The target is a glutaredoxin family protein from Luteimonas, or possibly one domain of it: MKRVQAGLIGVFALAGVALAYWYAGPRERADLPPVQVEVGDYAAFHDPVGSRVVLYTLASCPICGVAKETLDALGVEYVERSLDDTPSLREDVRALGARSVPLMIAGRHKVEGFDRQVFRDTLEAESLIPPDVR

The starting design is a 93-residue minibinder: ESLEDFAKKIGKLMEKAGFEPINAFLDEDDDNKLYVPYRRKDGDKEFYESEIFLDDGEWKVKLAEYSDDPDFLKNAKPLDEDEVRKKLGLDDQ

Predicted structure:
């Protein structure tokens, strides 16, 4: 039922966030960053797509549009993987240990969420921003 | 009207009221449901959780300030776009 599902999700969203913060430390709960960056081996998500930058999105995600505009403005080549068009892509998001969009996989970096400076810094660290793009 | 159209409308109202979205959370079972947390642009730590869903063929949103109560959204009133505008004090804009 929607009420039970929404209440559980709302509780898990807050309780899950609160529990994750308490597990990771009270300061992290109070200062939740708007985006998380991890370093790892993401070849399994690049190779099938043929791109060093993959962005998982939802059409109904307000910030996903800003993420795409940011990549476009930086001149970064990327492949958008829309969960609306291909529902099975939710399995990729889960396998990456994520639960939210936008989700960017750039080389060996995973960026869950969006922050303009974090995107720029990550893409620069991976040498994925073309030189002299204006 | 789609979920995308409605979410964009709510997002514009929240932005006008001084909030920005953080990300979007997927519901595992309901493709017509989306959670979008917002924070204040000015660096204050106040933020809202929003739950967008389809109620009898109409898009609604529950919008509530974060609190330590794990049920803080449970009793929030489902709102349409105009009701969100009123809640945020944007009626005359």
């Amino acid at each position: 039922m929607k009420r039970v599902q929404a209440g559980l999700i709302g509780v898990f969203a807050l309780a899950g966030v609160a529990l994750a913060y308490w597990y990771a430390g009270p300061r992290e709960r109070a200062d939740l960053p708007p985006v998380q960056v991890e370093v790892g081996d993401y070849a399994a998500f690049h190779d099938p797509v043929g791109s060093r930058v993959v962005l998982y999105t939802l059409a109904s995600c307000p910030i996903c549009g800003v993420a795409k505009e940011t990549l476009d403005a930086l001149g970064v080549e990327y492949v958008e993987r829309s969960l609306d068009d291909t529902p099975s892509l939710r399995e990729d998001v889960r396998a990456l240990g994520a639960r939210s969009v936008p989700l960017m996989i750039a080389g060996r970096h995973k960026v869950e969420g969006f922050d303009r400076q974090v995107f720029r810094d990550t893409l620069e660290a991976e040498s994925l921003i073309p030189p002299d793009v204006r | 009207e789609s979920l995308e159209d409605f979410a964009k409308k709510i997002g514009k109202l929240m932005e006008k009221a001084g909030f920005e979205p953080i990300n979007a959370f997927l519901d595992e079972d309901d493709d017509n449901k989306l959670y979008v947390p917002y924070r204040r642009k000015d660096g204050d730590k106040e933020f809202y959780e929003s739950e967008i869903f389809l109620d009898d063929g109409e898009w609604k949103v529950k919008l509530a300030e974060y609190s330590d109560d794990p049920d803080f959204l449970k009793n929030a009133k489902p709102l349409d776009e105009d009701e969100v505008r009123k809640k945020l004090g944007l009626d005359d804009q």

The site lies mostly on the target's loops. It includes the stretch from Leu58 to Ile63, the segment from Arg99 to Pro102, and Phe114 and Asp115, with Pro26, Pro34 and the helical Arg90 also on this surface. Prolines and other nonpolar residues thus mix with several positive charges.

All structures and binding changes here are computed, with a model judging each variant's interface, and none is measured. Each variant is compared with the reference, the best design so far. The first reference is the starting design, which the model cannot dock with confidence.

## Variant 1: Glu49Tyr

The binder's Glu49, on its third strand, has no known partner because the pose is uncertain. Replacing it with tyrosine leaves predicted binding about the same. Trading this charge for a ring does not settle the pose.

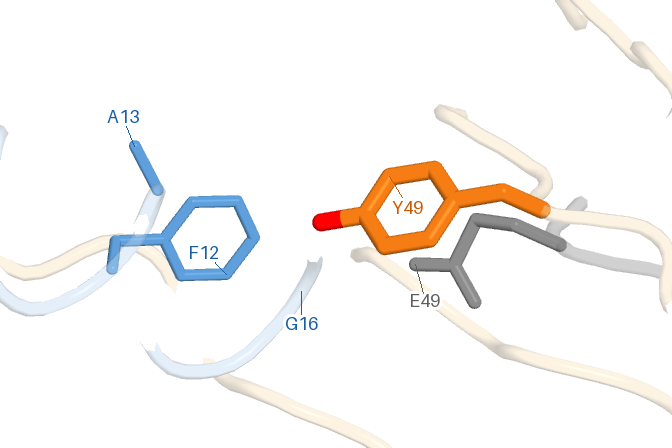
Glu49Tyr with target Phe12, Ala13 and Gly16, showing the old side chain in gray, the new one in orange and the target's residues in blue. Only one of the repeated predictions is pictured each time, with dashes for its possible hydrogen bonds; the text counts only contacts that most of the models share.

## Variant 2: Leu3Ile and Glu4Asp

Both mutations fall in the first helix, where no contacts can yet be assigned. The calculation is indifferent to the pair. These conservative swaps preserve hydrophobicity and charge, and docking remains uncertain.

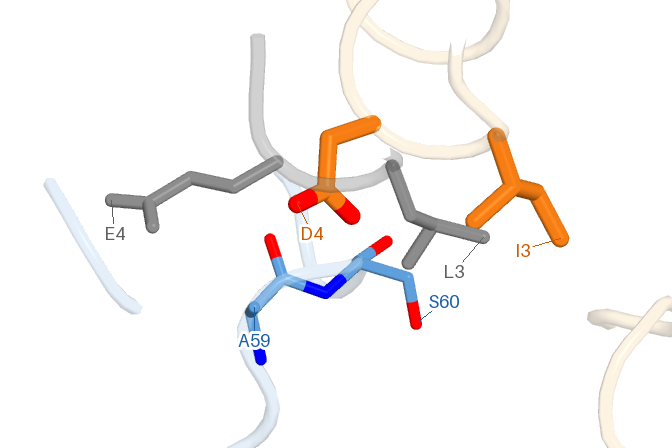
Leu3Ile and Glu4Asp with target Ala59 and Ser60.

## Variant 3: Glu4Ala, Leu34Met and Arg39His

One helix residue and two on the second strand change, none with an established partner. Predicted binding holds level, and no reliable pose emerges.

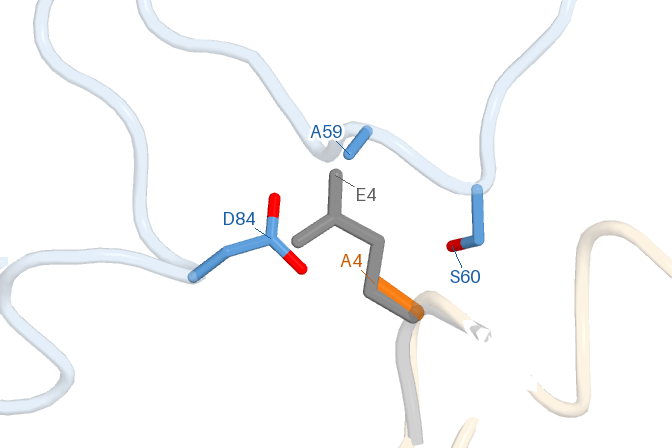
Glu4Ala with target Ala59, Ser60 and Asp84, the old binder laid onto the new pose.

## Variant 4: Ala24Lys and Lys74Gln

A long, charged side chain replaces Ala24 on the first strand, while a loop lysine turns neutral. Neither original has defined contacts. The pair is predicted to diminish binding, though with both poses uncertain there is no structural explanation.

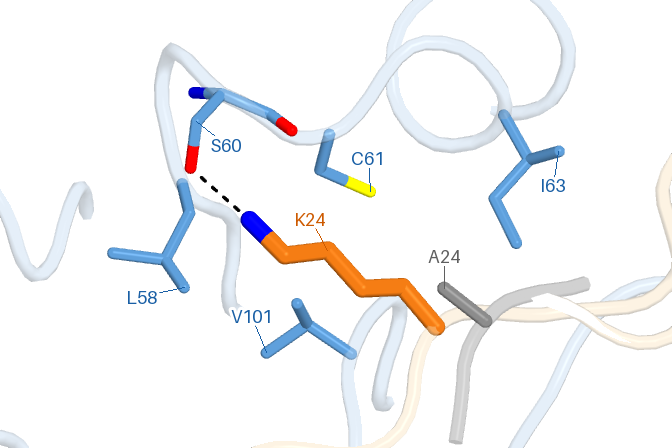
Ala24Lys with target Leu58, Ser60, Cys61, Ile63 and Val101.

## Variant 5: Tyr35Met and Tyr66Trp

Two tyrosines without known partners are replaced, one on the second strand and one in a loop. The calculation shows no real preference. Docking is still unresolved, and the starting design remains the reference.

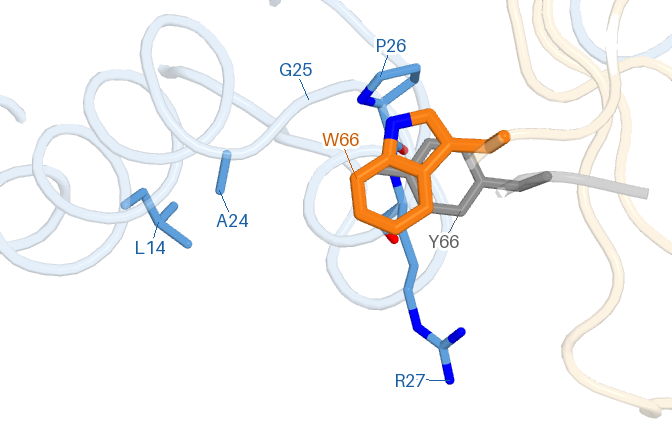
Tyr66Trp with target Leu14, Ala24, Gly25, Pro26 and Arg27.

## Variant 6: Phe25Glu

An acid replaces Phe25, a first-strand aromatic with no assigned contacts. This single mutation is predicted to boost binding greatly and becomes the reference.

The binder now has a defined pose, with Glu25 lying against target Arg99 and Ser100. A negative side chain plausibly suits this polar, positive patch. Beside it, the binder's Ala24 and Ile22 form backbone hydrogen bonds with target Val101 and Phe114, respectively.

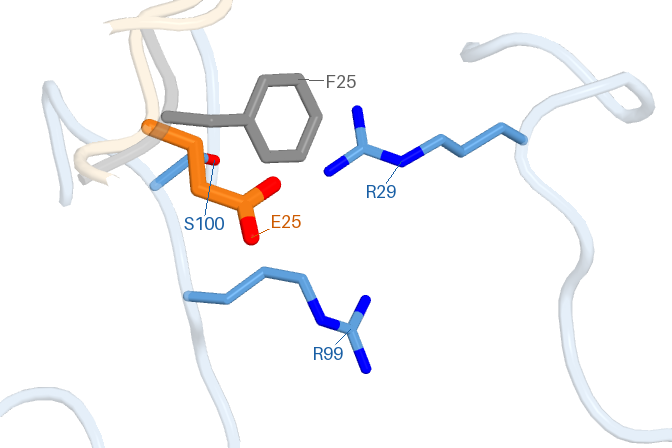
Phe25Glu with target Arg29, Arg99 and Ser100.

## Variant 7: Glu4Asp and Glu25Asp

Each glutamate loses one carbon. In the reference, Glu4 rests on target Ala59 and Ser60, and Glu25 on target Arg99 and Ser100. The calculation strongly disfavors the pair.

Asp4 hydrogen-bonds to the target's Ser60 backbone but sits near the like-charged Asp84. Asp25 forms a salt bridge with target Arg29 and a hydrogen bond to Ser100. The pose shifts, and although other contacts appear, Ile22 loses its bond to target Phe114 and Arg39 its salt bridge to target Asp115. Keeping the charge is apparently not enough when reach changes.

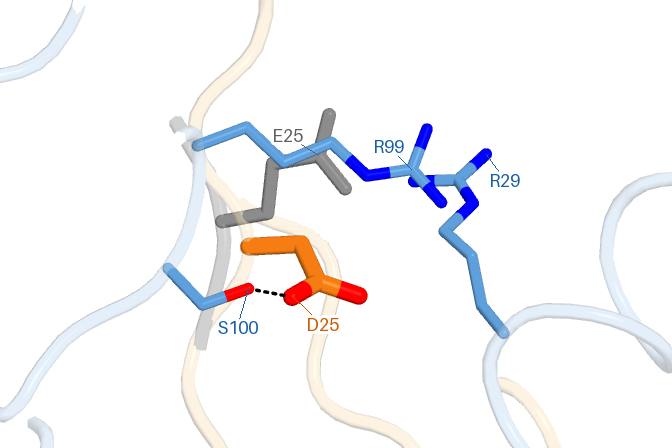
Glu25Asp with target Arg29, Arg99 and Ser100, the old binder laid onto the new pose.

## Variant 8: Glu25Tyr, Leu26Trp and Tyr66Ile

Along with Glu25, which meets target Arg99 and Ser100, this variant changes Leu26, on target Leu58, and Tyr66, on target Leu32. Predicted binding is essentially unchanged, so the reference stays.

Tyr25 hydrogen-bonds to target Arg29, Trp26 spreads across target Leu83, Arg90, Val93, Arg99 and Ser100, and Ile66 touches target Ala30. These contacts may make up for the missing acid, which is not indispensable in this combination.

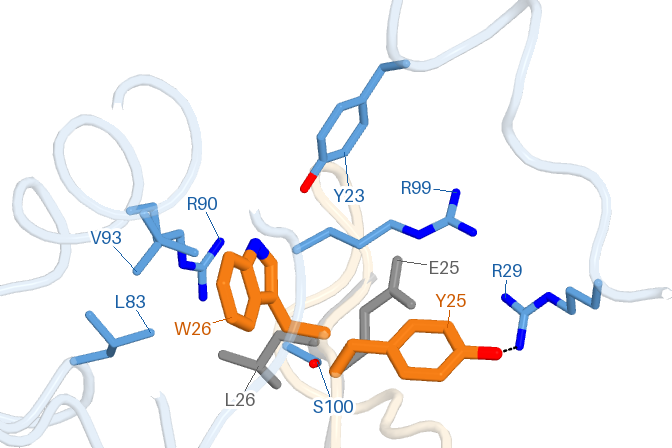
Glu25Tyr and Leu26Trp with target Arg29, Leu83, Arg90, Val93, Arg99 and Ser100.

## Variant 9: Ala24Thr and Glu49Tyr

Ala24 nestles against target Cys61 while bonding to the Val101 backbone, and Glu49 has no lasting contact. This variant is predicted to diminish binding sharply.

Thr24 keeps both interactions, and Tyr49 finds no partner. However, the pose moves, breaking Ile22's bond to target Phe114 and pulling Val36 off target Pro62. A branched side chain may fit poorly where the two backbones come so close.

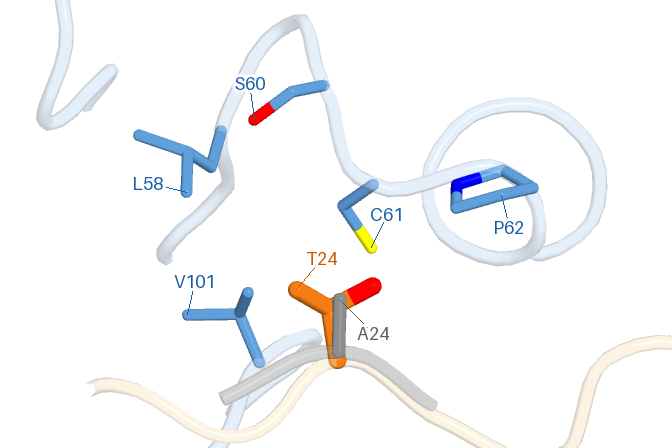
Ala24Thr with target Leu58, Ser60, Cys61, Pro62 and Val101, the old binder laid onto the new pose.

## Variant 10: Glu4Met and Asp31Gly

Glu4 lies on target Ala59 and Ser60, and the loop residue Asp31 forms a salt bridge with target Arg90. The pair is disfavored by the calculation. Met4 preserves the packing, but Gly31 loses touch with the target, making the missing charge pair a likely cause.

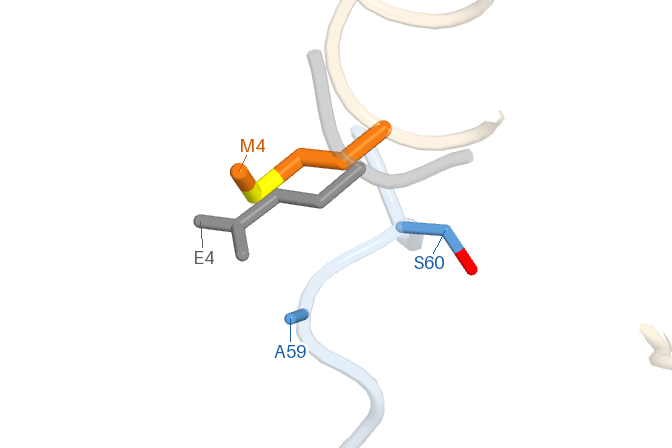
Glu4Met with target Ala59 and Ser60.

## Variant 11: Lys8Gln, Pro37Arg and Glu49Tyr

Lys8 in the first helix only grazes target Ala59, while the strand residues Pro37 and Glu49 make no persistent contact. The trio is predicted to boost binding substantially, and all three mutations enter the reference.

The contacts do not explain the gain. Gln8 and Tyr49 have no steady partners, and Arg37 sits near another positive charge, target Arg99. Removing proline may improve the second strand, but no mutation can be credited alone.

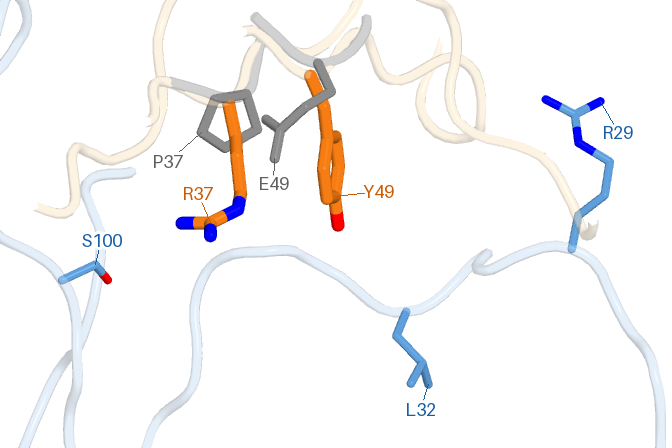
Pro37Arg and Glu49Tyr with target Arg29, Leu32 and Ser100.

## Variant 12: Ala7Ser

Ala7, in the first helix, brushes target Ser60 and Pro62. Adding a hydroxyl makes little difference to predicted binding, and alanine stays. Ser7 hydrogen-bonds to the target's Ser60 backbone, perhaps only repaying the cost of taking the hydroxyl out of water.

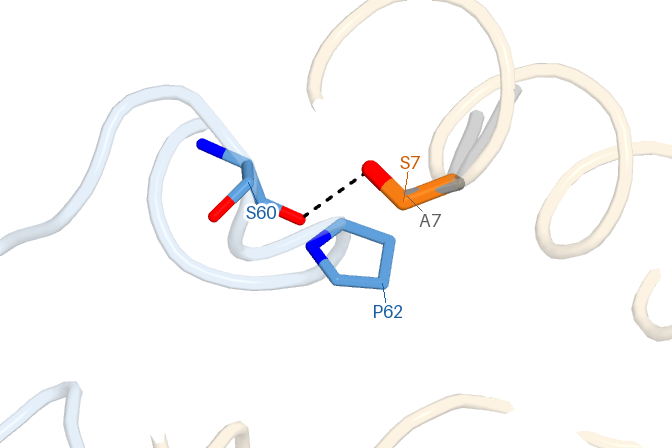
Ala7Ser with target Ser60 and Pro62.

## Variant 13: Ala24Gly, Lys45Gln and Tyr66Leu

Ala24 contacts target Cys61 and Val101. Of the two loop residues, Lys45 has no partner and Tyr66 lightly touches target Ala30. The calculation disfavors this variant by a wide margin.

Gly24 retains the backbone bond but loses the packing on target Cys61, Leu66 makes no steady contact, and the pose shifts. Alanine's methyl group may both fill a small space and steady the strand, although the loop mutations could contribute.

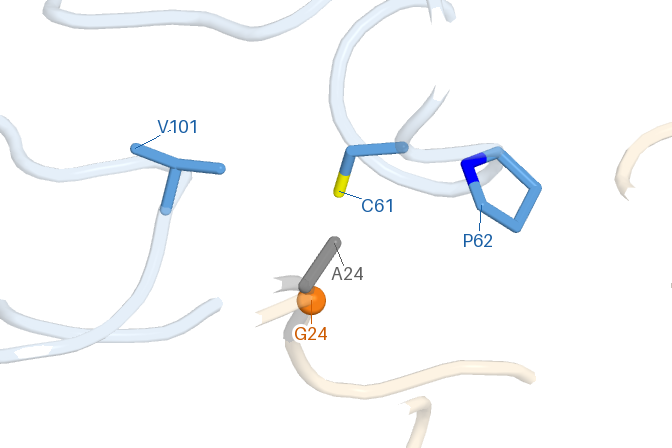
Ala24Gly with target Cys61, Pro62 and Val101.

## Variant 14: Ala24Val and Arg39Glu

This variant enlarges Ala24, beside target Cys61, and reverses the charge of Arg39, which pairs with target Asp115. Predicted binding falls steeply, and the model can no longer place the binder reliably. Crowding by valine and repulsion between two acids are both plausible causes.

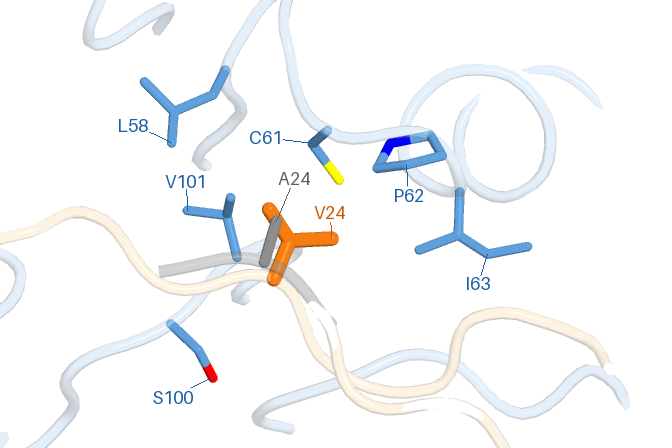
Ala24Val with target Leu58, Cys61, Pro62, Ile63, Ser100 and Val101, the variant laid onto the earlier design's pose.

## Variant 15: Leu34Arg and Phe47Leu

Leu34 on the second strand covers target Ser60, and Phe47 in a loop rests on target Pro34. Together the mutations are strongly disfavored by the calculation.

Arg34 hydrogen-bonds to target Ser60 but brings positive charge near Arg90, which loses its bond to the backbone of the binder's Asp27. Leu47 gives up the proline contact, so lost packing may compound the repulsion.

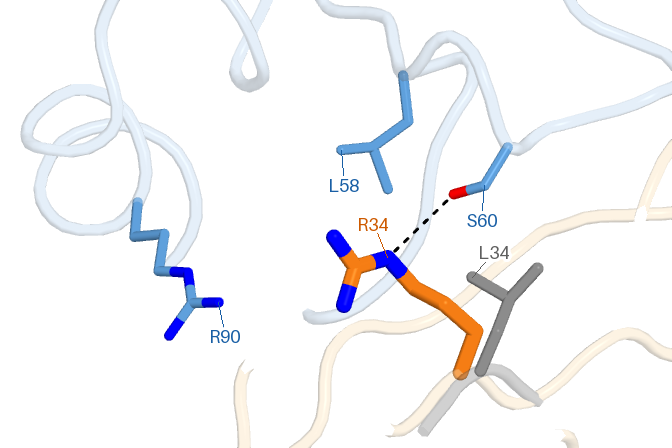
Leu34Arg with target Leu58, Ser60 and Arg90.

## Variant 16: Ala7Ile, Ala24Trp and Glu25Gln

Ala7 skims target Ser60 and Pro62, Ala24 sits against target Cys61, and Glu25 by now forms a salt bridge with target Arg99. The three mutations are predicted to diminish binding severely, and no dependable pose remains. Tryptophan probably cannot fit at position 24, but isoleucine's bulk and the lost charge may also matter.

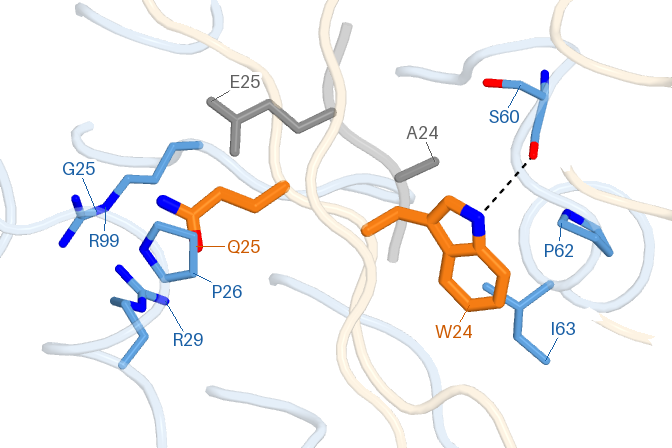
Ala24Trp and Glu25Gln with target Pro26, Arg29, Ser60, Pro62, Ile63 and Arg99.

## Variant 17: Leu34Met and Lys45Met

Methionine replaces both Leu34, which lies on target Ser60, and Lys45, which has no stable partner. The calculation heavily disfavors the result. Met34 still touches target Ser60, Met45 stays free, and Glu28 even gains a salt bridge with target Arg94, so the contacts leave the drop unexplained.

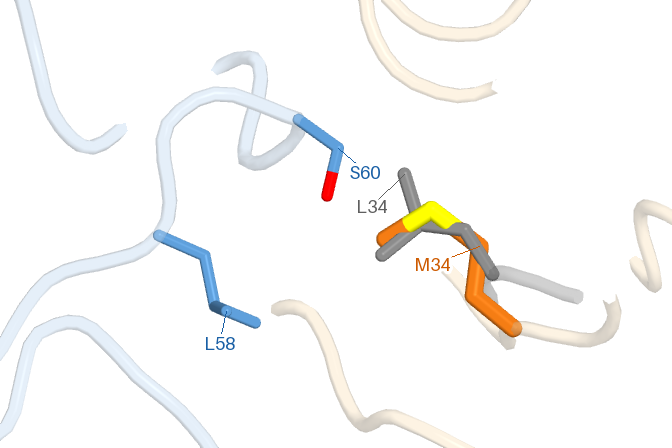
Leu34Met with target Leu58 and Ser60.

## Variant 18: Leu26Glu and Asp55Glu

Leu26 leans on target Leu58 and Arg90, while Asp55 on the third strand has no regular contact. The pair is favored by the calculation and becomes the reference.

Glu26 still meets target Leu58 and adds a salt bridge to Arg90, which parts from the binder's Asp27 and Asp31. Glu55 remains unengaged. As the pose shifts, Tyr49 settles on target Pro26 and Phe72 on target Arg27. Glutamate seems to suit both neighbors, offering carbon atoms to the leucine and charge to the arginine.

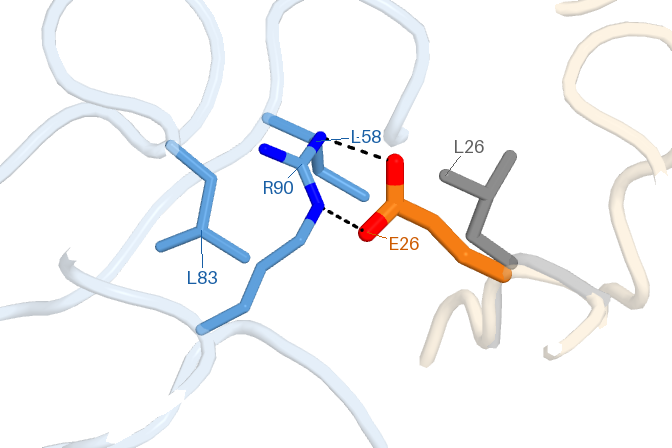
Leu26Glu with target Leu58, Leu83 and Arg90, the old binder laid onto the new pose.

## Variant 19: Glu26Leu

Glu26, which contacts target Leu58 and pairs with Arg90, returns to leucine while Glu55 stays. The reversal is predicted to diminish binding.

Leu26 packs against both target residues, and Asp31 regains its bridge to target Arg90. But the pose shifts, Gln8 loses hydrogen bonds to the target's Ala59 and Cys61 backbone, and Tyr49 leaves target Pro26. This single change points to Glu26 as the source of the preceding gain.

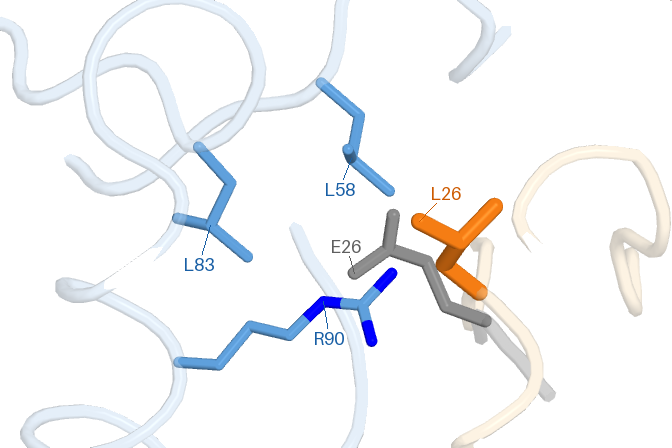
Glu26Leu with target Leu58, Leu83 and Arg90.

## What this target wants

Variant 18 is the best design overall, carrying Lys8Gln, Phe25Glu, Leu26Glu, Pro37Arg, Glu49Tyr and Asp55Glu. Its modelled interface is confident, and its predicted binding far exceeds that of the start: ESLEDFAQKIGKLMEKAGFEPINAEEDEDDDNKLYVRYRRKDGDKEFYYSEIFLEDGEWKVKLAEYSDDPDFLKNAKPLDEDEVRKKLGLDDQ

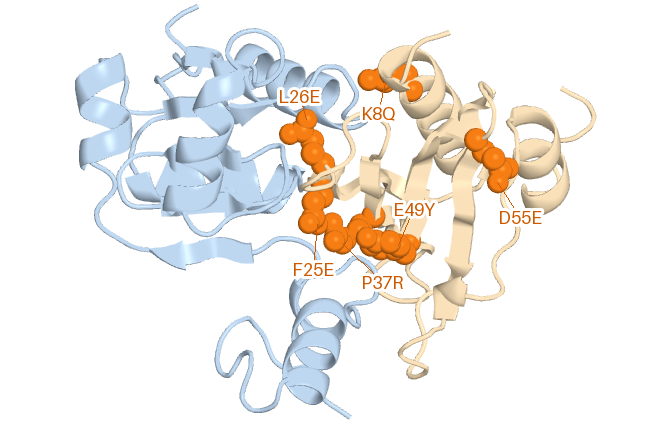
The final complex, with the target in pale blue, the binder in pale orange and side chains that differ from the start as orange spheres.

The predictions favor a binder strand that meets the target backbone, with Ile22 bonded to target Phe114 and Ala24 to target Val101. Position 24 appears to need alanine: every variant with a larger or smaller residue there fares worse, though each also carries other mutations. Glutamates at 25 and 26, facing target Arg99 and Arg90, have the clearest individual support. Arg39 supplies the complementary charge for target Asp115.

Around this strand, the favored design uses Glu4 and Gln8 against the target's Ala59 to Cys61 loop, Leu34 on target Ser60, and the aromatic Phe47 and Tyr49 on target Pro34 and Pro26. The calculations argue against shortening the glutamates at 4 and 25 together, placing positive charge near target Arg90 or negative charge near Asp115, and assuming that an extra hydrogen bond makes up for a disturbed pose.